# Side-chain replacements in a minibinder for a Streptomyces DUF5133 protein

The target is a DUF5133 domain-containing protein from Streptomyces.

Target sequence: MLLPDKSVLAALLRRYRVWEQVVLADPHDPAALRRLEDLAYTLCVLMGRRTVHEAIIEAERYLATDRTVPRTADRRNRQGRS

Starting minibinder: SIYNMVVRAFRKLLHLSPDEFFEKAVEAAYEIAQGVRSIEELDQWVDGIGELTREHLAIVAAREANQ

Structure prediction before any mutation:
């Protein structure tokens, strides 16, 4: 299963966390709740998980891999840290 | 627009089973995400996915009720 560009995923996760705080501060705002729900579902779709909690764990795990790998022919070509 | 791209792509999937819809939705969302360049476009992408996914669920429920 292909995963998106890490910059897009990071922006999505960051926006999820922002809107999570907005809803916590004002839980009767239906527009904010809808936004949070849509962000949660989008994370679920991208990460192939049925709950946003699992999706966030997978997203953070994916983002924690070497972020520079694809562009620079990756530093592992220089090798040397085994 | 990114929203219109999502709507057009996801409407082709509405006839699928829940498992097939999810798998194809992941592929379509990934391809369209390559064109997302701004926070506004990210929001359009998220909004479109949410709307069409809820529409698909309603269609599936209607089919099951028609048994």
């Amino acid at each position: 299963m292909l995963l998106p560009d890490k910059s897009v995923l990071a922006a999505l996760l960051r926006r999820y966390r922002v809107w999570e705080q907005v809803v916590l501060a004002d839980p009767h705002d239906p527009a904010a709740l809808r936004r949070l729900e849509d962000l949660a579902y989008t994370l679920c779709v991208l990460m192939g998980r049925r709950t946003v909690h699992e999706a966030i764990i997978e997203a953070e795990r994916y983002l924690a891999t070497d972020r520079t790998v694809p562009r620079t022919a990756d530093r592992r070509n220089r090798q040397g840290r085994s | 627009s990114i929203y219109n791209m999502v709507v057009r792509a996801f409407r082709k999937l509405l006839h699928l089973s829940p498992d097939e819809f999810f798998e194809k939705a992941v592929e379509a969302a990934y391809e369209i995400a390559q064109g997302v360049r701004s926070i506004e476009e990210l929001d359009q992408w998220v909004d479109g996915i949410g709307e069409l996914t809820r529409e698909h669920l309603a269609i599936v429920a209607a089919r099951e009720a028609n048994q």

All structures and outcomes here are computed predictions, not measurements.

## Leu42 to Arg

Changing the binder's Leu42 to Arg is predicted to destabilize the complex. Leucine, on helix 3, rests against the target's Ala11. Arginine cannot be placed reliably, so its contacts offer no explanation. The starting design remains the baseline, the best design so far, on which the next mutant is built.

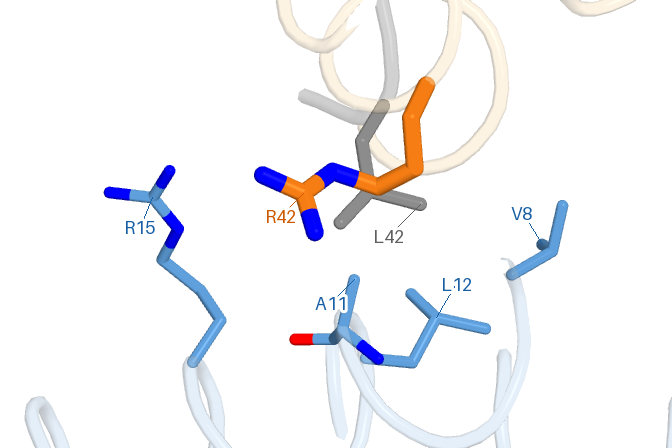
Binder Leu42 (gray) to Arg (orange), with target residues Val8, Ala11, Leu12 and Arg15 in blue. Dashes in these pictures mark polar contacts in a single prediction; a bond that most other predictions lack is treated as absent in the text.

## Val46 to Thr

The mutant with Val46 to Thr, on helix 3, is about as likely to bind as the baseline, by the model. Valine touches the target's Asp38, Leu39 and Thr42. Threonine keeps the first two contacts and makes a backbone hydrogen bond to the third. Its similar branched shape probably explains the tolerance. Valine stays.

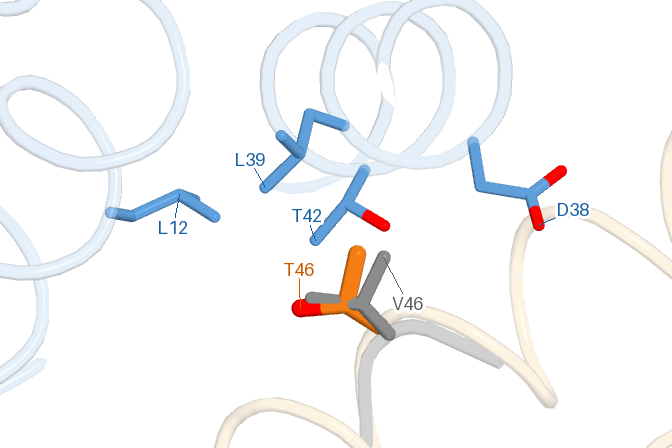
Binder Val46 to Thr, near target Asp38, Leu39 and Thr42.

## Tyr30 to Gln

On helix 2, Tyr30 to Gln is predicted to stabilize the complex greatly. Tyrosine lies along the target's Leu2, Leu3 and Pro4, hydrogen bonding to the Leu3 backbone. Glutamine instead touches target Leu2 and Leu46 and bonds to both backbones.

Binder Phe22, Val26 and Ala29 also gain contacts with target Tyr41, Gly48 and Val45, respectively, suggesting that the slimmer side chain lets helix 2 settle closer. This mutant becomes the baseline.

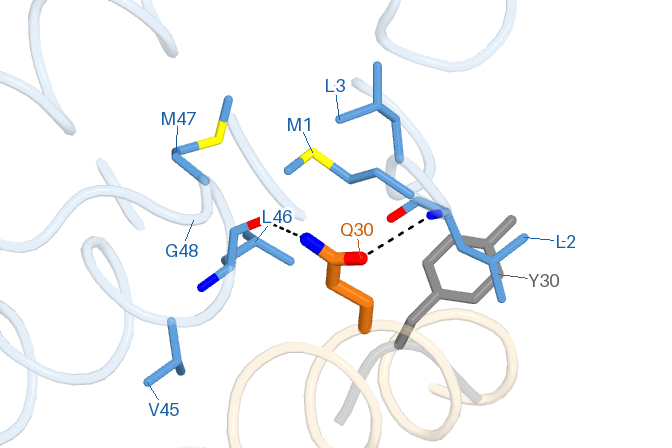
Binder Tyr30 to Gln, with target Leu2, Leu3 and Leu46.

## Phe22 to Leu

By the model, Phe22 to Leu makes the design less likely to bind. From helix 2, the ring reaches the target's Tyr41, Cys44, Val45, Gly48, Arg49 and Arg50, while leucine retains only Val45. Other contacts shift both ways, but the smaller side chain seems unable to cover this broad patch. Phenylalanine is kept.

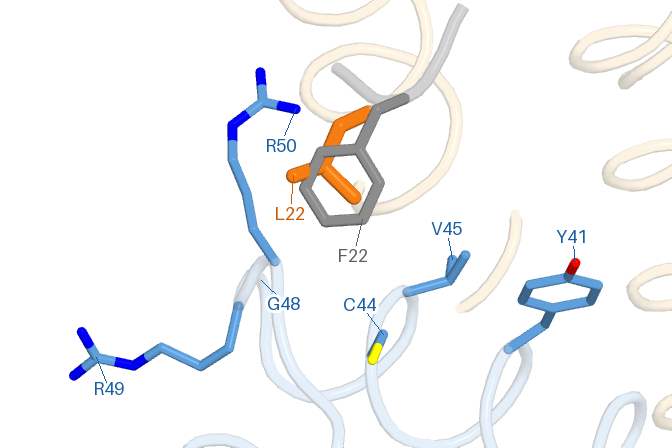
Binder Phe22 to Leu, beside target Tyr41, Cys44, Val45 and Arg50.

## Ile39 to Glu

Replacing Ile39 with Glu on helix 3 gives a mutant that is more likely to bind, by the model. Isoleucine only grazes the target's Ala11 and Arg15, whereas glutamate forms salt bridges with its Arg14 and Arg15. Binder Leu42 also gains contact with that Arg15. A negative charge appears to suit this basic patch, and Glu39 joins the baseline.

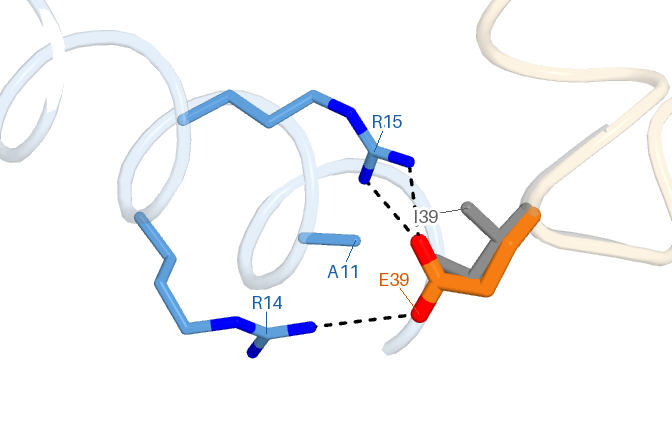
Binder Ile39 to Glu, with target Ala11, Arg14 and Arg15.

## Val46 to Lys

A large destabilization is predicted for Val46 to Lys. Of valine's contacts with target Asp38 and Leu39, lysine keeps only Leu39, and it brings a positive charge close to target Arg15. Binder Ala29 and Leu42 lose contacts too. Repulsion and extra length may both contribute, and the replacement is dropped.

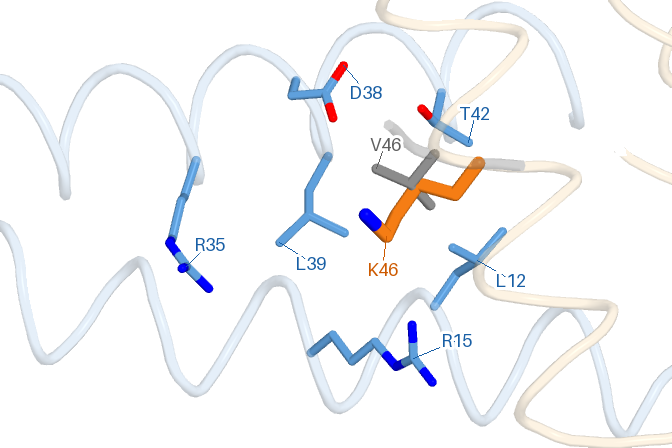
Binder Val46 to Lys, among target Arg15, Asp38 and Leu39.

## Leu42 to Tyr

With Leu42 to Tyr, the model makes binding far less likely. Tyrosine keeps leucine's contacts with target Ala11 and Arg15, adds Leu12, and hydrogen bonds to the target backbone at Val8 and Leu12. However, binder Phe22, Val26 and Ala29 lose the contacts that arrived with Gln30, while others form. The bulky ring may shift how the whole binder sits, outweighing its local gains. Leucine stays.

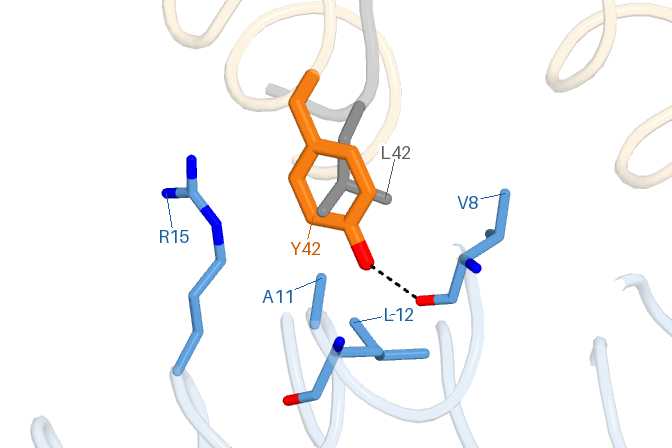
Binder Leu42 to Tyr, with target Val8, Ala11, Leu12 and Arg15.

## Thr53 to Arg

Thr53 to Arg, on helix 3, is predicted to stabilize the complex. Both side chains lie against the target's Tyr41, so the contacts do not explain the gain. Arginine can interact favorably with an aromatic ring, though that is only a possibility here. Arg53 is carried forward.

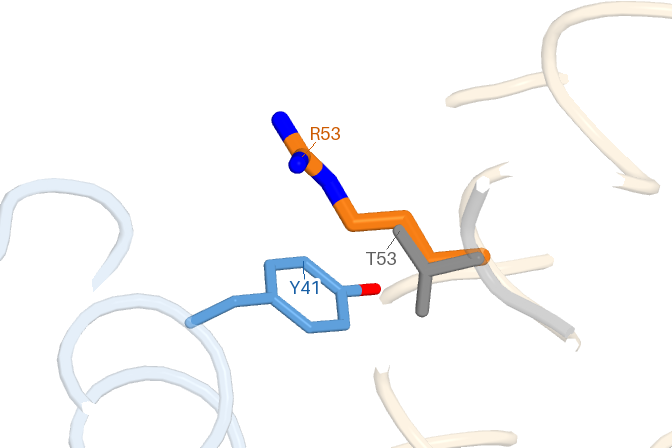
Binder Thr53 to Arg, beside target Tyr41.

## Glu39 to Asp

Shortening Glu39 to Asp leaves predicted stability about the same. In the current baseline, glutamate's salt bridge is with target Arg15 alone, and aspartate preserves it. Charge seems to matter more than reach here. The baseline keeps glutamate.

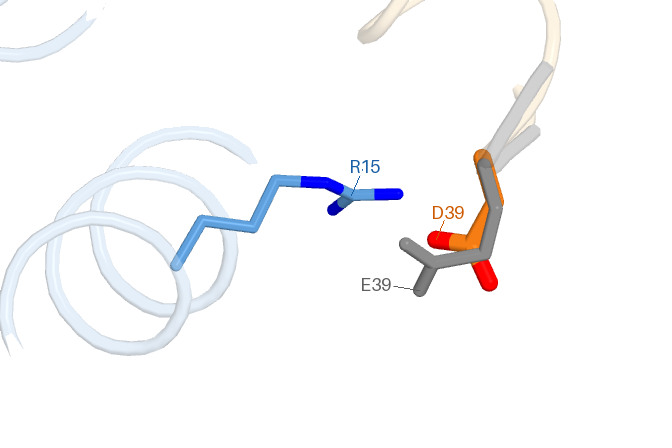
Binder Glu39 to Asp, next to target Arg15.

## Asp43 to Ser

The modelled likelihood of binding hardly moves with Asp43 to Ser. This helix 3 aspartate forms salt bridges with target Arg15 and Arg35, while serine offers a hydrogen bond to Arg15. Binder Asp47 also loses its bridge to Arg35. The contacts leave it unclear why these losses cost so little. Aspartate remains.

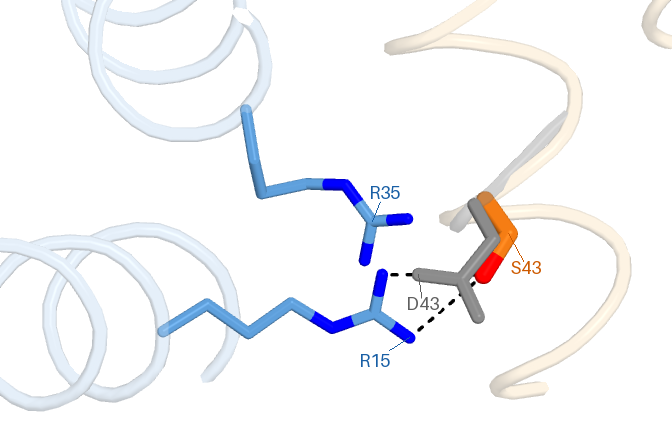
Binder Asp43 to Ser, with target Arg15 and Arg35.

## Glu31 to Gln

Glu31 to Gln has no clear predicted effect on stability. The helix 2 glutamate only brushes target Leu2, and glutamine makes no lasting contact, so there is probably little at stake. The baseline is unchanged.

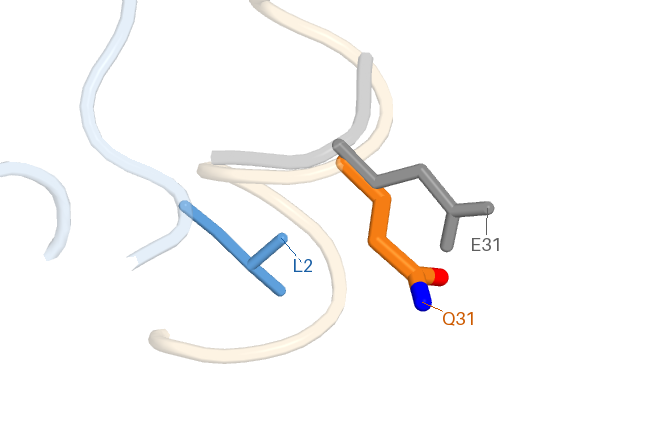
Binder Glu31 to Gln, with target Leu2.

## Asp47 to Glu

Lengthening Asp47 to Glu on helix 3 leaves the design about equally likely to bind, by the model. Aspartate pairs with target Arg35 but also sits near the negative target Asp38. Glutamate engages neither consistently, so losing an attraction and a repulsion may roughly cancel. Aspartate is retained.

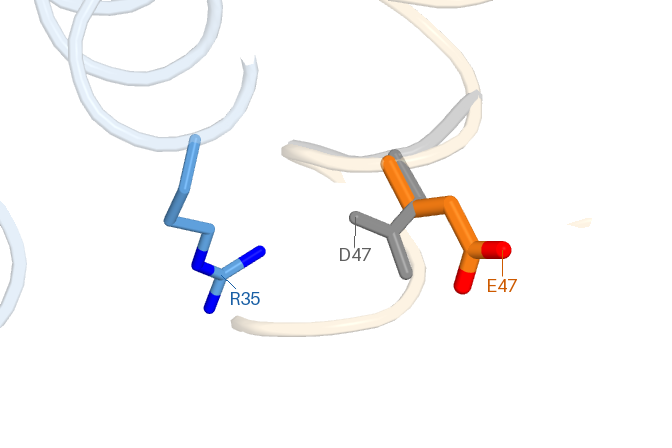
Binder Asp47 to Glu, with target Arg35.

## Val46 to Leu

Val46 to Leu is expected to destabilize the complex. Leucine still touches target Asp38 and Leu39 but loses Thr42. Although binder Phe10 and Gln34 gain contacts, Phe22, Asp43 and Trp45 part from target Val45, Arg35 and Leu12, respectively. Alongside the threonine and lysine mutants, this suggests a site sized for a short, branched side chain. Valine stays.

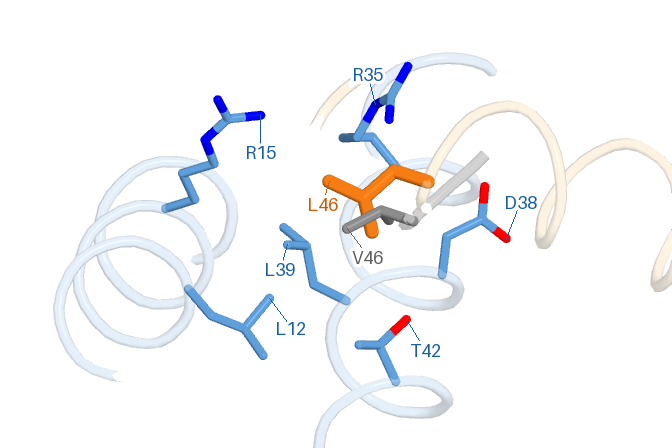
Binder Val46 to Leu, among target Asp38, Leu39 and Thr42.

## Gln30 to Val

The Gln30 to Val mutant is less likely to bind, by the model. In this baseline, glutamine rests on target Leu46 and hydrogen bonds to its backbone. Valine's side chain cannot make that bond and scarcely reaches the residue, which probably contributes to the loss. Binder Val26 and Ala29 also give up contacts. Glutamine is kept.

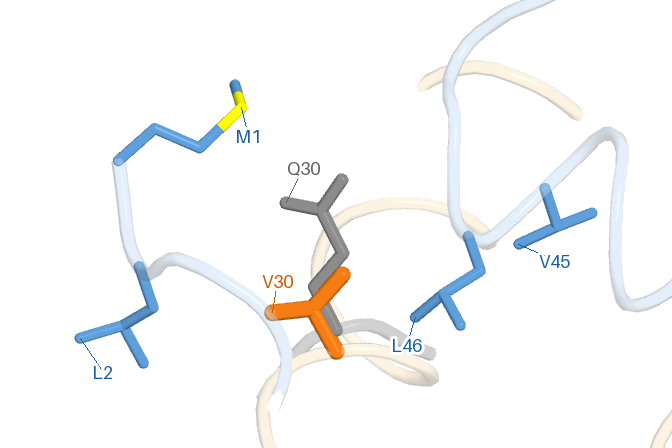
Binder Gln30 to Val, near target Leu2, Val45 and Leu46.

## Gln30 to Asp

Changing Gln30 to Asp is predicted to destabilize the complex severely. The packing and hydrogen bond with target Leu46 disappear, and aspartate finds no stable partner, although binder Ala25 and Leu42 gain contacts. A plausible reason is that aspartate is shorter and charged, and lacks glutamine's hydrogen bond donor. The baseline holds.

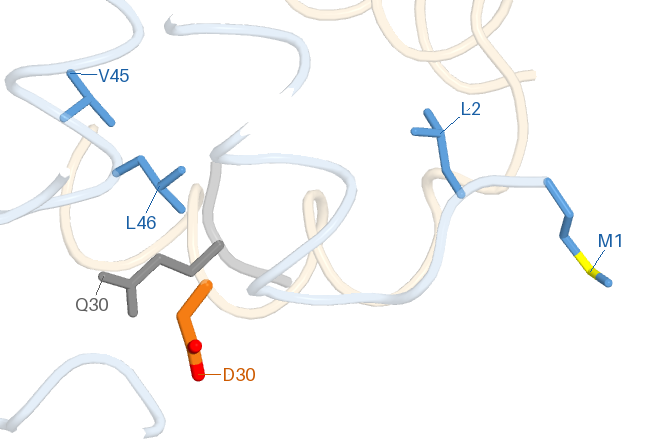
Binder Gln30 to Asp, near target Leu2, Val45 and Leu46.

## Ala33 to Met

Ala33 to Met, on helix 2, lowers the modelled likelihood of binding. Alanine only skims target Val8 and Leu46, while methionine packs against both and against Pro4. Binder Ala25 gains contact with target Val45, but Ala29 loses it, and Gln30 no longer packs against target Leu46. The added bulk may disturb its neighbors' fit. Alanine remains.

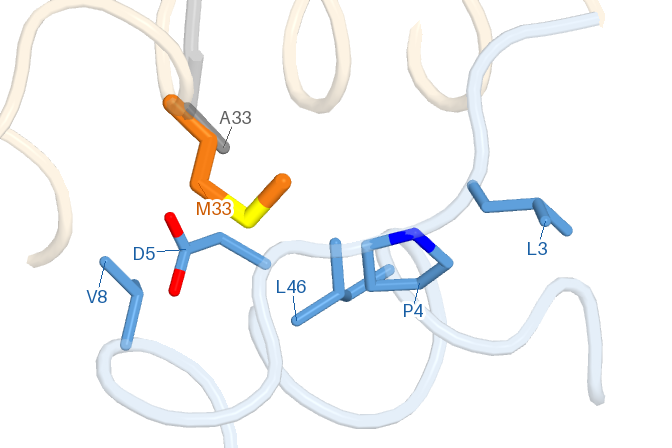
Binder Ala33 to Met, with target Pro4, Val8 and Leu46.

## Leu42 to Ile

Predicted stability is essentially unchanged by Leu42 to Ile. Isoleucine keeps target Arg15 and trades Ala11 for Val8, while binder Gln34 gains a hydrogen bond to the target's Leu3 backbone. Given the arginine and tyrosine mutants, this position seems to prefer a medium aliphatic side chain. Leucine stays.

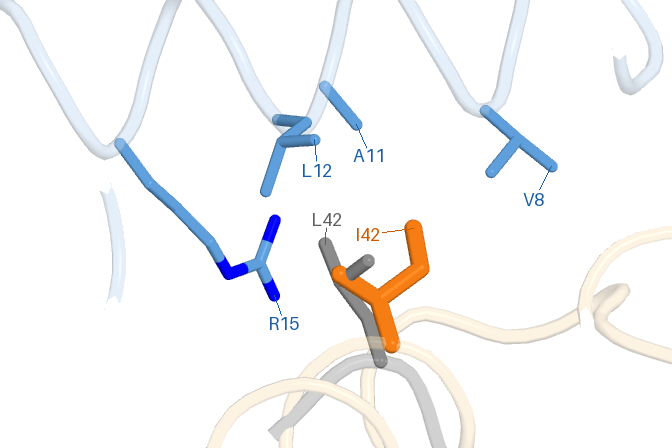
Binder Leu42 to Ile, with target Val8, Ala11 and Arg15.

## Tyr30 to Gln, Ile39 to Glu and Thr53 to Arg together

The best design carries these three replacements. By the model, it is far more likely to bind than the start, and its interface is predicted with confidence.

Final sequence: SIYNMVVRAFRKLLHLSPDEFFEKAVEAAQEIAQGVRSEEELDQWVDGIGELRREHLAIVAAREANQ

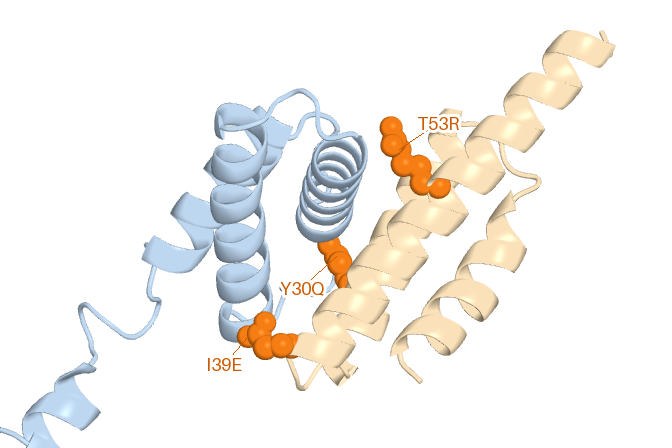
The final complex, with the target pale blue, the binder pale orange and the side chains that differ from the start as orange spheres.

## What this target wants from a binder

On binder helix 2, the predictions favor an aromatic ring at position 22, covering the patch around target Val45, and glutamine at 30, bonding to the backbone of target Leu46. A small residue at 33 appears to preserve this fit.

On helix 3, they favor an acid at 39 facing target Arg15, leucine or isoleucine at 42, valine or threonine at 46, and arginine at 53 against target Tyr41. Binder Trp45 and Ile49 add hydrophobic contacts, and Asp19 and Glu23 pair with target Arg50, but no mutant tests these four. Binder positions 31, 43 and 47 each tolerate the one replacement tried.

The predictions disfavor leucine at binder position 22, tyrosine, valine or aspartate at 30, methionine at 33, arginine or tyrosine at 42, and leucine or especially lysine at 46. At 33 and 42, they favor preserving the fit of the surrounding interface over adding local contacts with a larger side chain.